# Mutants of a nanobody against a TipAS domain protein

## The starting design and its site

The starting design is a 121-residue nanobody (VHH) directed at a TipAS antibiotic-recognition domain-containing protein from Actinomycetes.

Target sequence: MDEVSLYLDLVERVLREDPQQREGQAHMNALQRQWPDLAKQIAGTDLDPFSLDHRLPVYLAWVERQLGSSGSPADR

Starting nanobody: QVQLVESGGGLVQAGGSLRLSCAASGFTINDFAAGWYRQAPGKQRELVAAIIVRGFTKYADFVKGRFTISRGNAKNTVYLQMNSLSVEDTAVYYCATIVVDDPRPSYYEYWGQGTQVTVSS

A model of the two together, with the target as the first chain:
């Protein structure tokens, strides 16, 4: 199972639990719920989308690299 | 030099379709997250669609299934297919790519010049 896919499914669920939250808020809440160490690293940085949804593309770009470390041994 | 060049904009009737292209030179765009943004006169630039390296796509709520972001396999290009266009979609559309630093949470962005989309009734 791809961890990025699991993360994105969790974001969708968090949004359904409270549809009025900002999308960036839902992303950070999901990250905090399942990957709290990553949430700690990104909170308060220029990538933190919590109050600024326009940061979502840069946030997702960073998060996918962290969660994608299960990547292929093809680097050999 | 790193460069993004948008194309495919123009004048289209409401209900019509356009396909925007974002051609990259000086780097391989498929190695980075990319997105389409738009800005109408007097409004802030807003996300339309993004695609991350793993292929997951993110769309703004106003897209409502009408637009599709995709990558060109061998063409170093990102596309935005826009269907069922309405006058509210009139804007300058920008392509952007995002280069993130590892492991620090920091990033750099490259932007194209924009392409005008005008939807008439």
């Amino acid at each position: 199972m791809d961890e990025v896919s699991l993360y994105l499914d969790l974001v969708e669920r968090v949004l359904r639990e409270d549809p009025q939250q900002r999308e960036g808020q839902a992303h950070m809440n999901a990250l905090q719920r399942q990957w709290p160490d990553l949430a700690k690293q990104i909170a308060g940085t220029d990538l933190d989308p919590f109050s600024l949804d326009h940061r979502l593309p840069v946030y997702l770009a960073w998060v996918e690299r962290q969660l994608g470390s299960s990547g292929s041994p093809a680097d050999r | 030099q790193v460069q993004l060049v948008e194309s495919g904009g123009g004048l289209v009737q409401a209900g019509g379709s356009l396909r925007l292209s974002c051609a990259a030179s000086g780097f391989t765009i498929n190695d980075f997250a990319a997105g389409w943004y738009r800005q109408a006169p007097g409004k802030q630039r807003e996300l339309v669609a993004a695609i991350i390296v793993r292929g997951f796509t993110k769309y703004a709520d106003f897209v409502k299934g009408r637009f599709t972001i995709s990558r060109g396999n061998a063409k170093n290009t990102v596309y935005l297919q826009m269907n069922s266009l309405s006058v509210e979609d009139t804007a300058v559309y920008y392509c952007a790519t995002i280069v993130v630093d590892d492991p620090r949470p920091s990033y750099y962005e490259y932007w194209g010049q924009g392409t005008q989309v005008t939807v008439s009734s």

Numbering is sequential along each chain, with no antibody scheme applied. All structures and binding outcomes here are computed predictions, not measurements.

The nanobody sits mainly on a helical stretch of the target running from L56 to Q66. CDR2 covers target L60 and E64, hydrogen-bonds to E64 through its backbone, and reaches out to target D2, L8 and E23. CDR3 lies over target V58, A61, W62 and R65 and the loop from T45 to L47. Binder A33 rests against target A61, while binder L47, A50 and I98 gather around target P57.

Each mutant is made from the working design, the best so far, and compared with it.

## CDR3 over the helix and neighbouring loop

Y107F removes the hydroxyl from a CDR3 tyrosine that lies against target D46, L47 and V58. The change is predicted to be neutral and is not kept. Phenylalanine touches the same residues, which suggests that the ring does the packing and the hydroxyl adds little.

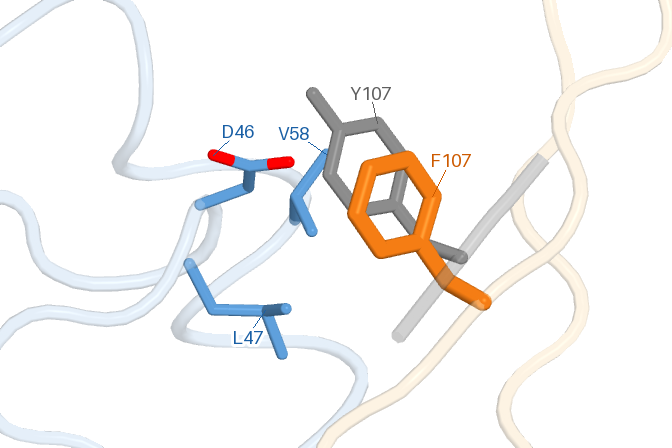
Y107F beside target D46, L47 and V58, with the old side chain in gray, the new one in orange and target residues in blue. Here and below, any dashes link polar atoms that lie close in one sampled model; the text goes by what most predictions agree on, which may be fewer bonds.

I98D puts a carboxylate in place of a CDR3 isoleucine that rests on target P57, V58 and A61. The mutant is predicted to bind more weakly, so I98 stays. No reliable bound structure emerges, but a likely cost is stripping water from a charge that finds no partner on this nonpolar patch.

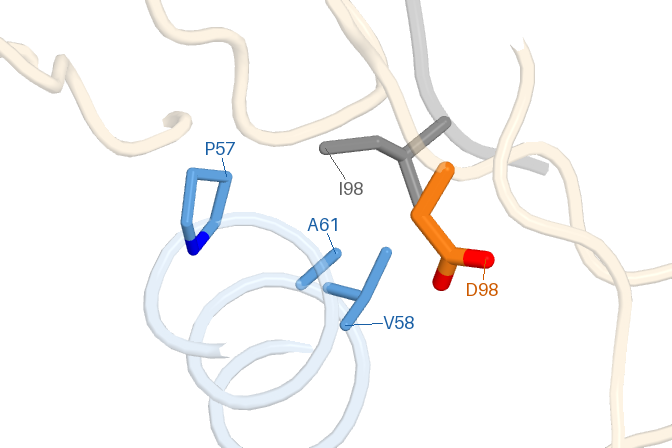
I98D with target P57, V58 and A61.

R104L replaces a CDR3 arginine whose backbone hydrogen-bonds to target W62. Predicted binding is about the same, and R104 remains. Leucine keeps that bond, as expected of a main-chain interaction, and elsewhere binder F56 picks up target L60. The arginine side chain appears dispensable.

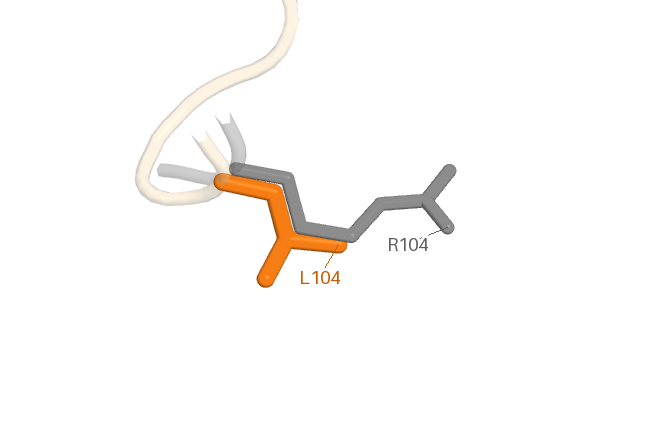
R104L, with no target residue near enough to be drawn.

## CDR2 near target E23

K58L exchanges a CDR2 lysine, which leans on target E23 and forms a salt bridge with it, for leucine. The mutant is predicted to bind far more tightly and becomes the working design. The leucine settles against target L56, P57 and L60, and binder F56 gains contact with target L60. Covering this hydrophobic patch is probably worth more than the salt bridge, since charges at a protein surface are already well satisfied by water.

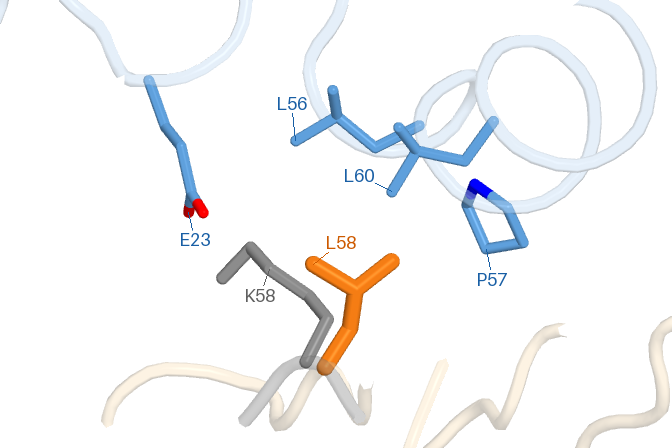
K58L among target E23, L56, P57 and L60.

## CDR3 around target L47 and W62

S106F places an aromatic ring at a CDR3 serine that only grazes target L47. The predicted effect is neutral, and serine is retained. The ring finds no lasting partner on the target. Binder R54 gains a hydrogen bond to target S5, while binder P105 leaves target T45. Added hydrophobic surface seems to offer little when it has nothing to cover.

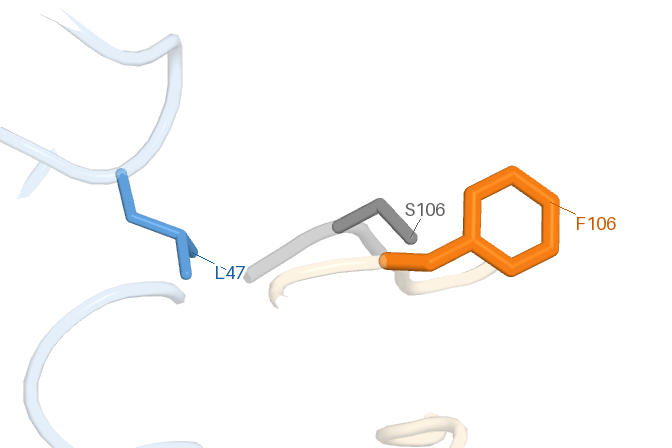
S106F next to target L47.

R104L is now made in the design carrying K58L, where the arginine makes only glancing contact with target W62. Predicted binding is again essentially unchanged, and the change is set aside. Leucine also just brushes W62, and binder P105 loses target L47. In both backgrounds, the choice between these side chains seems unimportant.

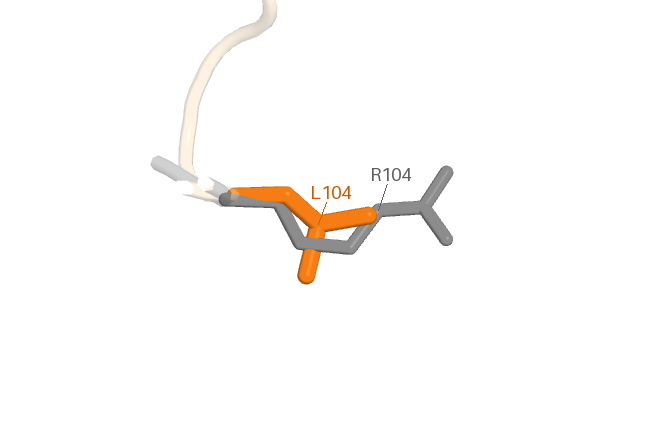
R104L in the K58L background, with no target residue close enough to show.

V100S substitutes a small polar residue for a CDR3 valine that sits on target A61 and W62. The change is predicted to be neutral, so V100 stays. Serine holds on to W62 alone. The backbone of binder R104 gains a hydrogen bond to target W62, and binder P105 loses target T45 and L47. These shifts may offset one another, or may each matter little.

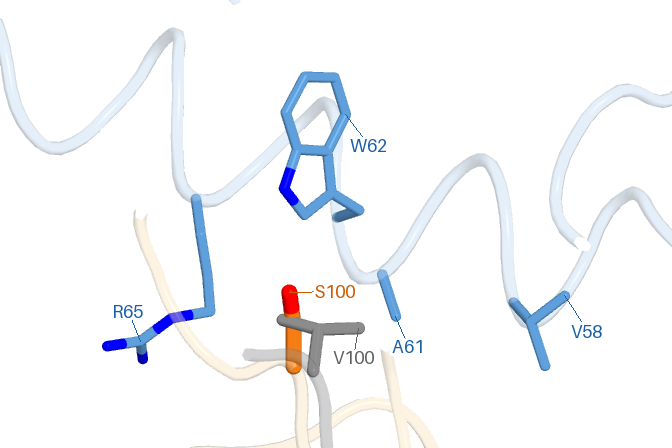
V100S with target V58, A61, W62 and R65.

## CDR2 and CDR3 on the target's hydrophobic face

I52H introduces an imidazole at a CDR2 isoleucine that contacts target L60 and E64. The mutant is a much poorer predicted binder and is dropped. It cannot be placed on the target with confidence. Histidine's ring nitrogens need hydrogen-bond partners, which may be poorly positioned here.

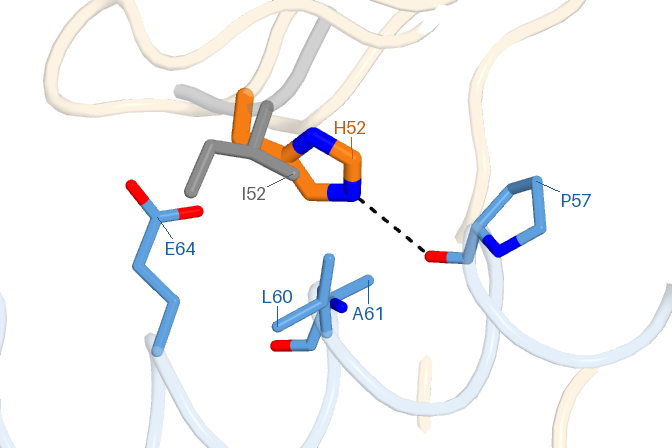
I52H over target P57, L60, A61 and E64.

F56L trims a CDR2 phenylalanine that spans target L8 and L60. Predicted binding is far weaker, and F56 is retained. There is no dependable complex to inspect. Since leucine is also hydrophobic, the ring's reach or flat shape is probably what this site requires.

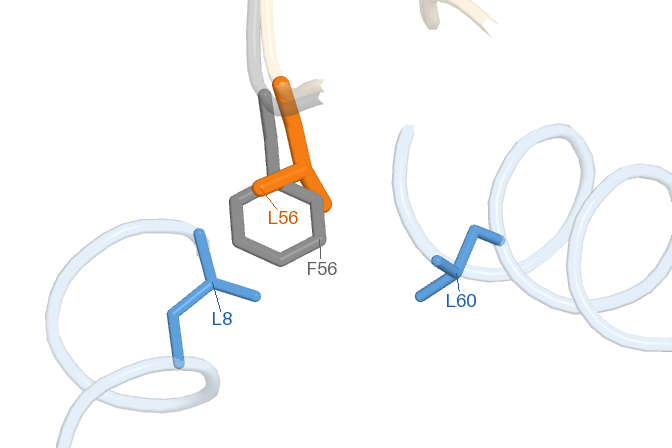
F56L with target L8 and L60.

Y107L puts a branched aliphatic side chain in place of the CDR3 tyrosine, which in the working design touches target L47 and V58. The predicted effect is strongly negative, so Y107 stays. The bound arrangement is too uncertain to describe. Together with the neutral Y107F in the starting design, this points to the aromatic ring as the useful part.

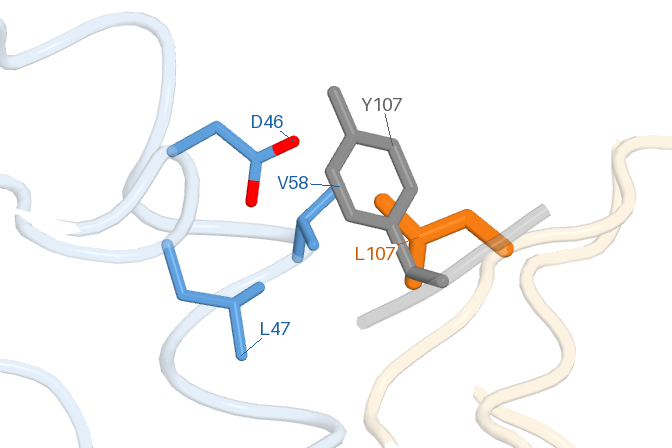
Y107L near target D46, L47 and V58.

F56K brings a flexible, charged side chain to the CDR2 position that lies on target L8 and L60. The mutant is predicted to bind more weakly and is not kept. Lysine makes no persistent contact with the target, and binder P105 slips off target T45. Loss of the ring is again the likely cause, though the contacts do not explain why lysine costs less than leucine.

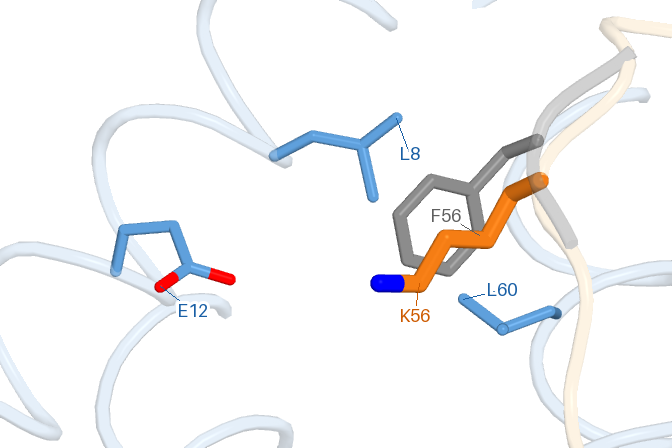
F56K with target L8, E12 and L60.

S106Y swaps the CDR3 serine at the fringe of target L47 for tyrosine. The change is predicted to be deleterious, and S106 remains. Like phenylalanine, tyrosine has no stable hold on the target. The contacts leave it unclear why one ring is tolerated and the other is not.

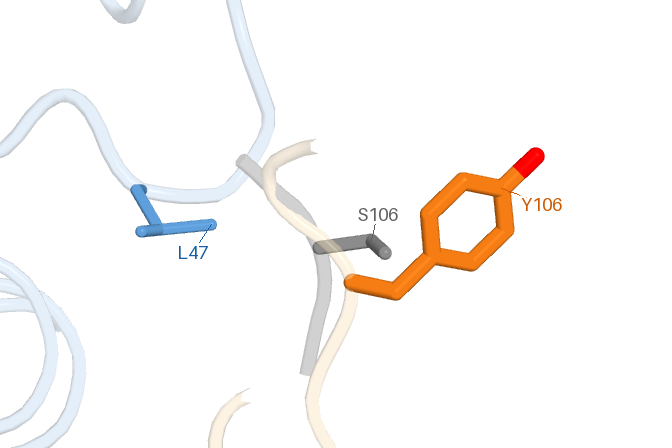
S106Y alongside target L47.

I52P replaces the CDR2 isoleucine on target L60 and E64 with proline. The mutant is predicted to bind far more weakly and is discarded. No trustworthy bound structure results. Proline restricts the backbone and lacks an amide hydrogen, so it may distort the segment where binder V53 and R54 hydrogen-bond to target E64.

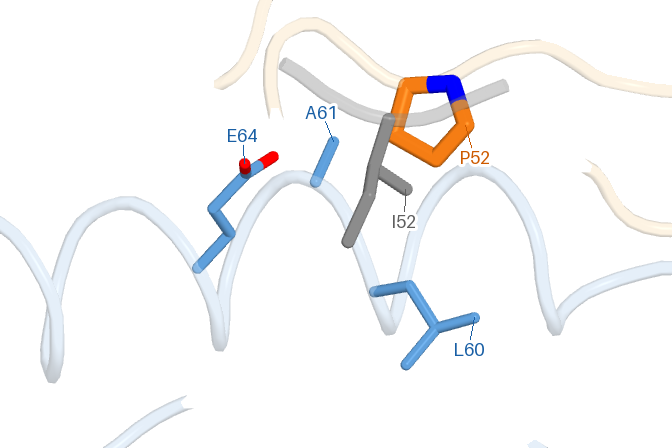
I52P with target L60, A61 and E64.

I98K places a positive charge at the CDR3 isoleucine, which here rests on target P57 and V58. The predicted effect is strongly negative, and I98 is kept. The mutant has no well-defined position on the target. With both aspartate and lysine disfavoured, the site probably needs a nonpolar side chain.

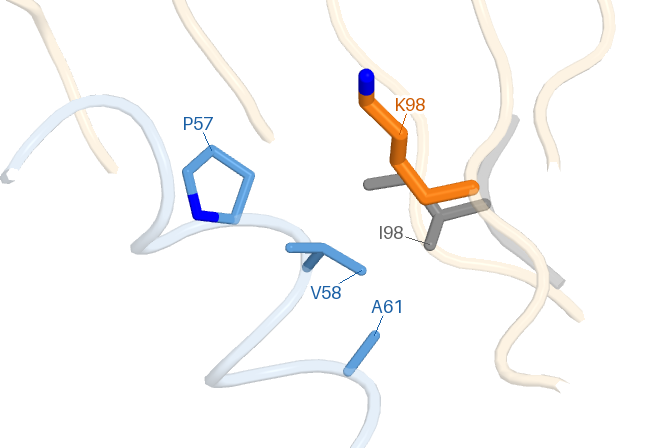
I98K against target P57, V58 and A61.

## CDR2 around target P57 and L60

L58H puts histidine in place of the binder leucine that covers target L56, P57 and L60. Predicted binding is weaker, so leucine stays. Histidine retains only target L56, and binder P105 shifts from target L47 to I42. The more polar ring appears to cover this patch less well.

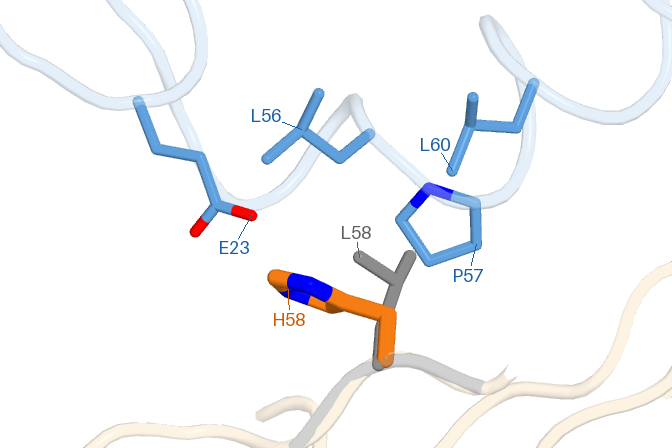
L58H with target E23, L56, P57 and L60.

I52Y installs a large aromatic side chain where the isoleucine meets target L60 and E64. The mutant is a better predicted binder and becomes the working design. Tyrosine lies across target P57, L60, A61 and E64 and hydrogen-bonds to the backbone of P57. Binder F56 gains target V4 and E64, while binder A50 loses target P57. Broader coverage of the helix is a plausible reason, with the hydrogen bond as another possible contributor.

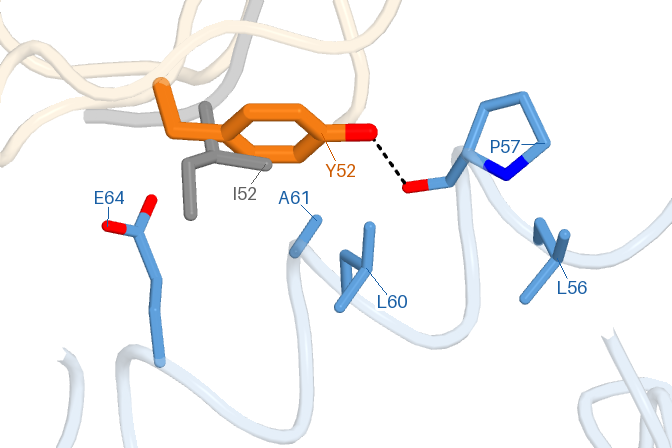
I52Y over target L56, P57, L60, A61 and E64.

L58F enlarges the binder leucine, which now touches target L56 and P57. The predicted effect is negative, and the change is not carried forward. Phenylalanine contacts target E23, L56 and L60 but misses P57, and binder Y52 loses target E64. Hydrophobicity alone seems insufficient here, and a rigid ring may fit less well than leucine's compact branch.

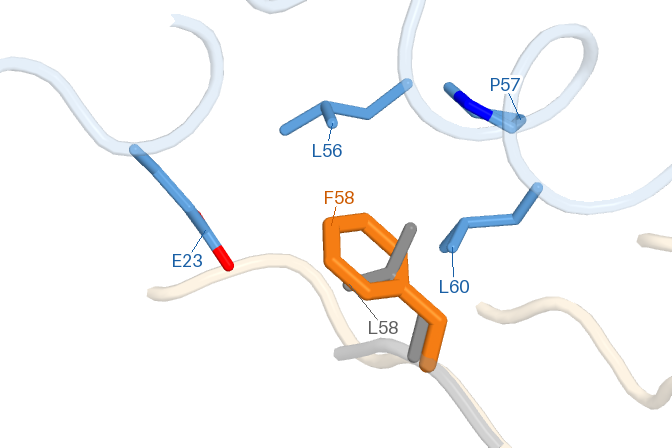
L58F among target E23, L56, P57 and L60.

Y52F removes the hydroxyl from the tyrosine that hydrogen-bonds to the target P57 backbone and covers P57, L60, A61 and E64. The mutant is predicted to bind more tightly and takes over as the working design. Phenylalanine keeps the same packing without the hydrogen bond. Binder Y107 gains target D46, and binder R54 loses a hydrogen bond to the backbone of target G68. The ring therefore probably accounts for tyrosine's benefit, while the hydroxyl may not repay the cost of leaving water. A preference for a nonpolar ring also fits the histidine result.

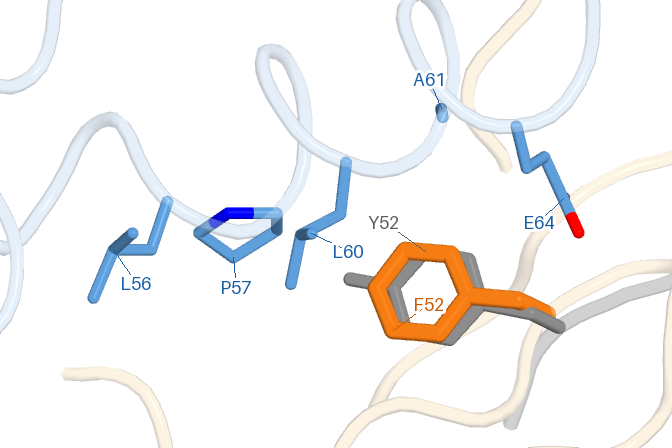
Y52F with target L56, P57, L60, A61 and E64.

## CDR3 near target R65 and Q66

D102P replaces a CDR3 aspartate that forms a salt bridge with target R65 and a hydrogen bond with target Q66. The change is predicted to be beneficial and joins the working design. Proline nestles against both residues, and the backbone of binder R104 gains a hydrogen bond to target W62. Binder P105 loses target L47 and W62, and binder Y107 loses target D46. Proline may hold the loop in a shape suited to binding, although these mixed shifts do not establish that.

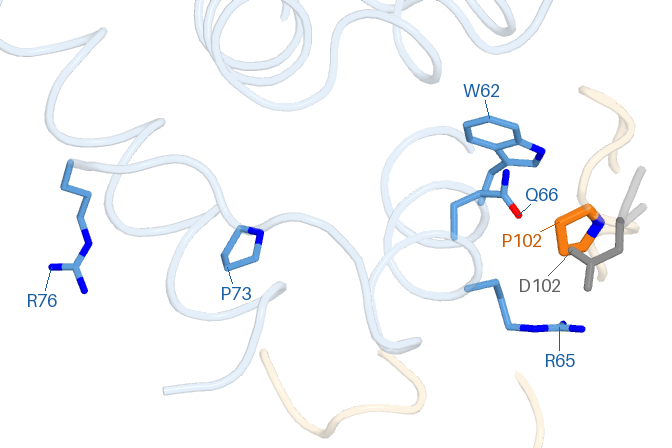
D102P with target W62, R65, Q66, P73 and R76.

## The whole interface

The best design carries I52F/K58L/D102P. It is predicted to bind far more tightly than the starting design, and its interface is modelled with confidence.

Final nanobody: QVQLVESGGGLVQAGGSLRLSCAASGFTINDFAAGWYRQAPGKQRELVAAIFVRGFTLYADFVKGRFTISRGNAKNTVYLQMNSLSVEDTAVYYCATIVVDPPRPSYYEYWGQGTQVTVSS

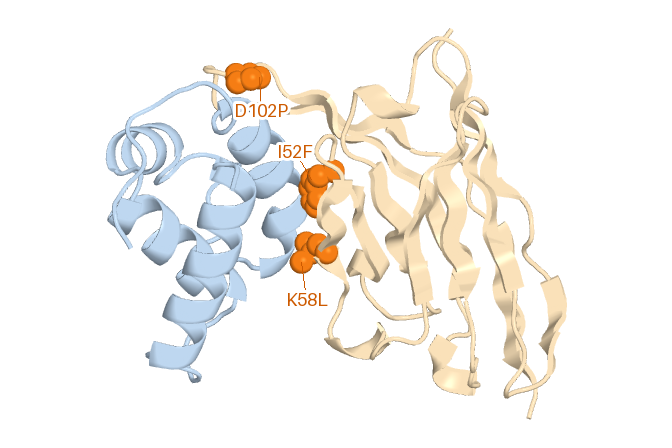
The final complex, with the target in pale blue, the binder in pale orange and the side chains of I52F/K58L/D102P as orange spheres.

The predictions favour a binder that covers the nonpolar face of the target helix with closely fitting hydrophobic side chains. In CDR2, that means phenylalanine at 52 across target P57, L60, A61 and E64, phenylalanine at 56 reaching target L8 and L60, and leucine at 58 on target L56 and P57. In CDR3, they favour isoleucine at 98, an aromatic ring at 107 against target L47 and V58, and proline at 102 beside target R65 and Q66. The backbone hydrogen bonds from binder V53 and R54 to target E64, and the salt bridge from R54 to target D2, are present in both the starting and final designs but are not tested directly.

Binder position 100 tolerates serine and 104 tolerates leucine, while a ring at 106 brings no predicted gain. The predictions disfavour charge at binder 98, histidine or proline at 52, leucine or lysine at 56, leucine at 107, and histidine or phenylalanine in place of leucine at 58. At binder 58 and 102, they prefer a well-fitting nonpolar residue even at the price of a salt bridge.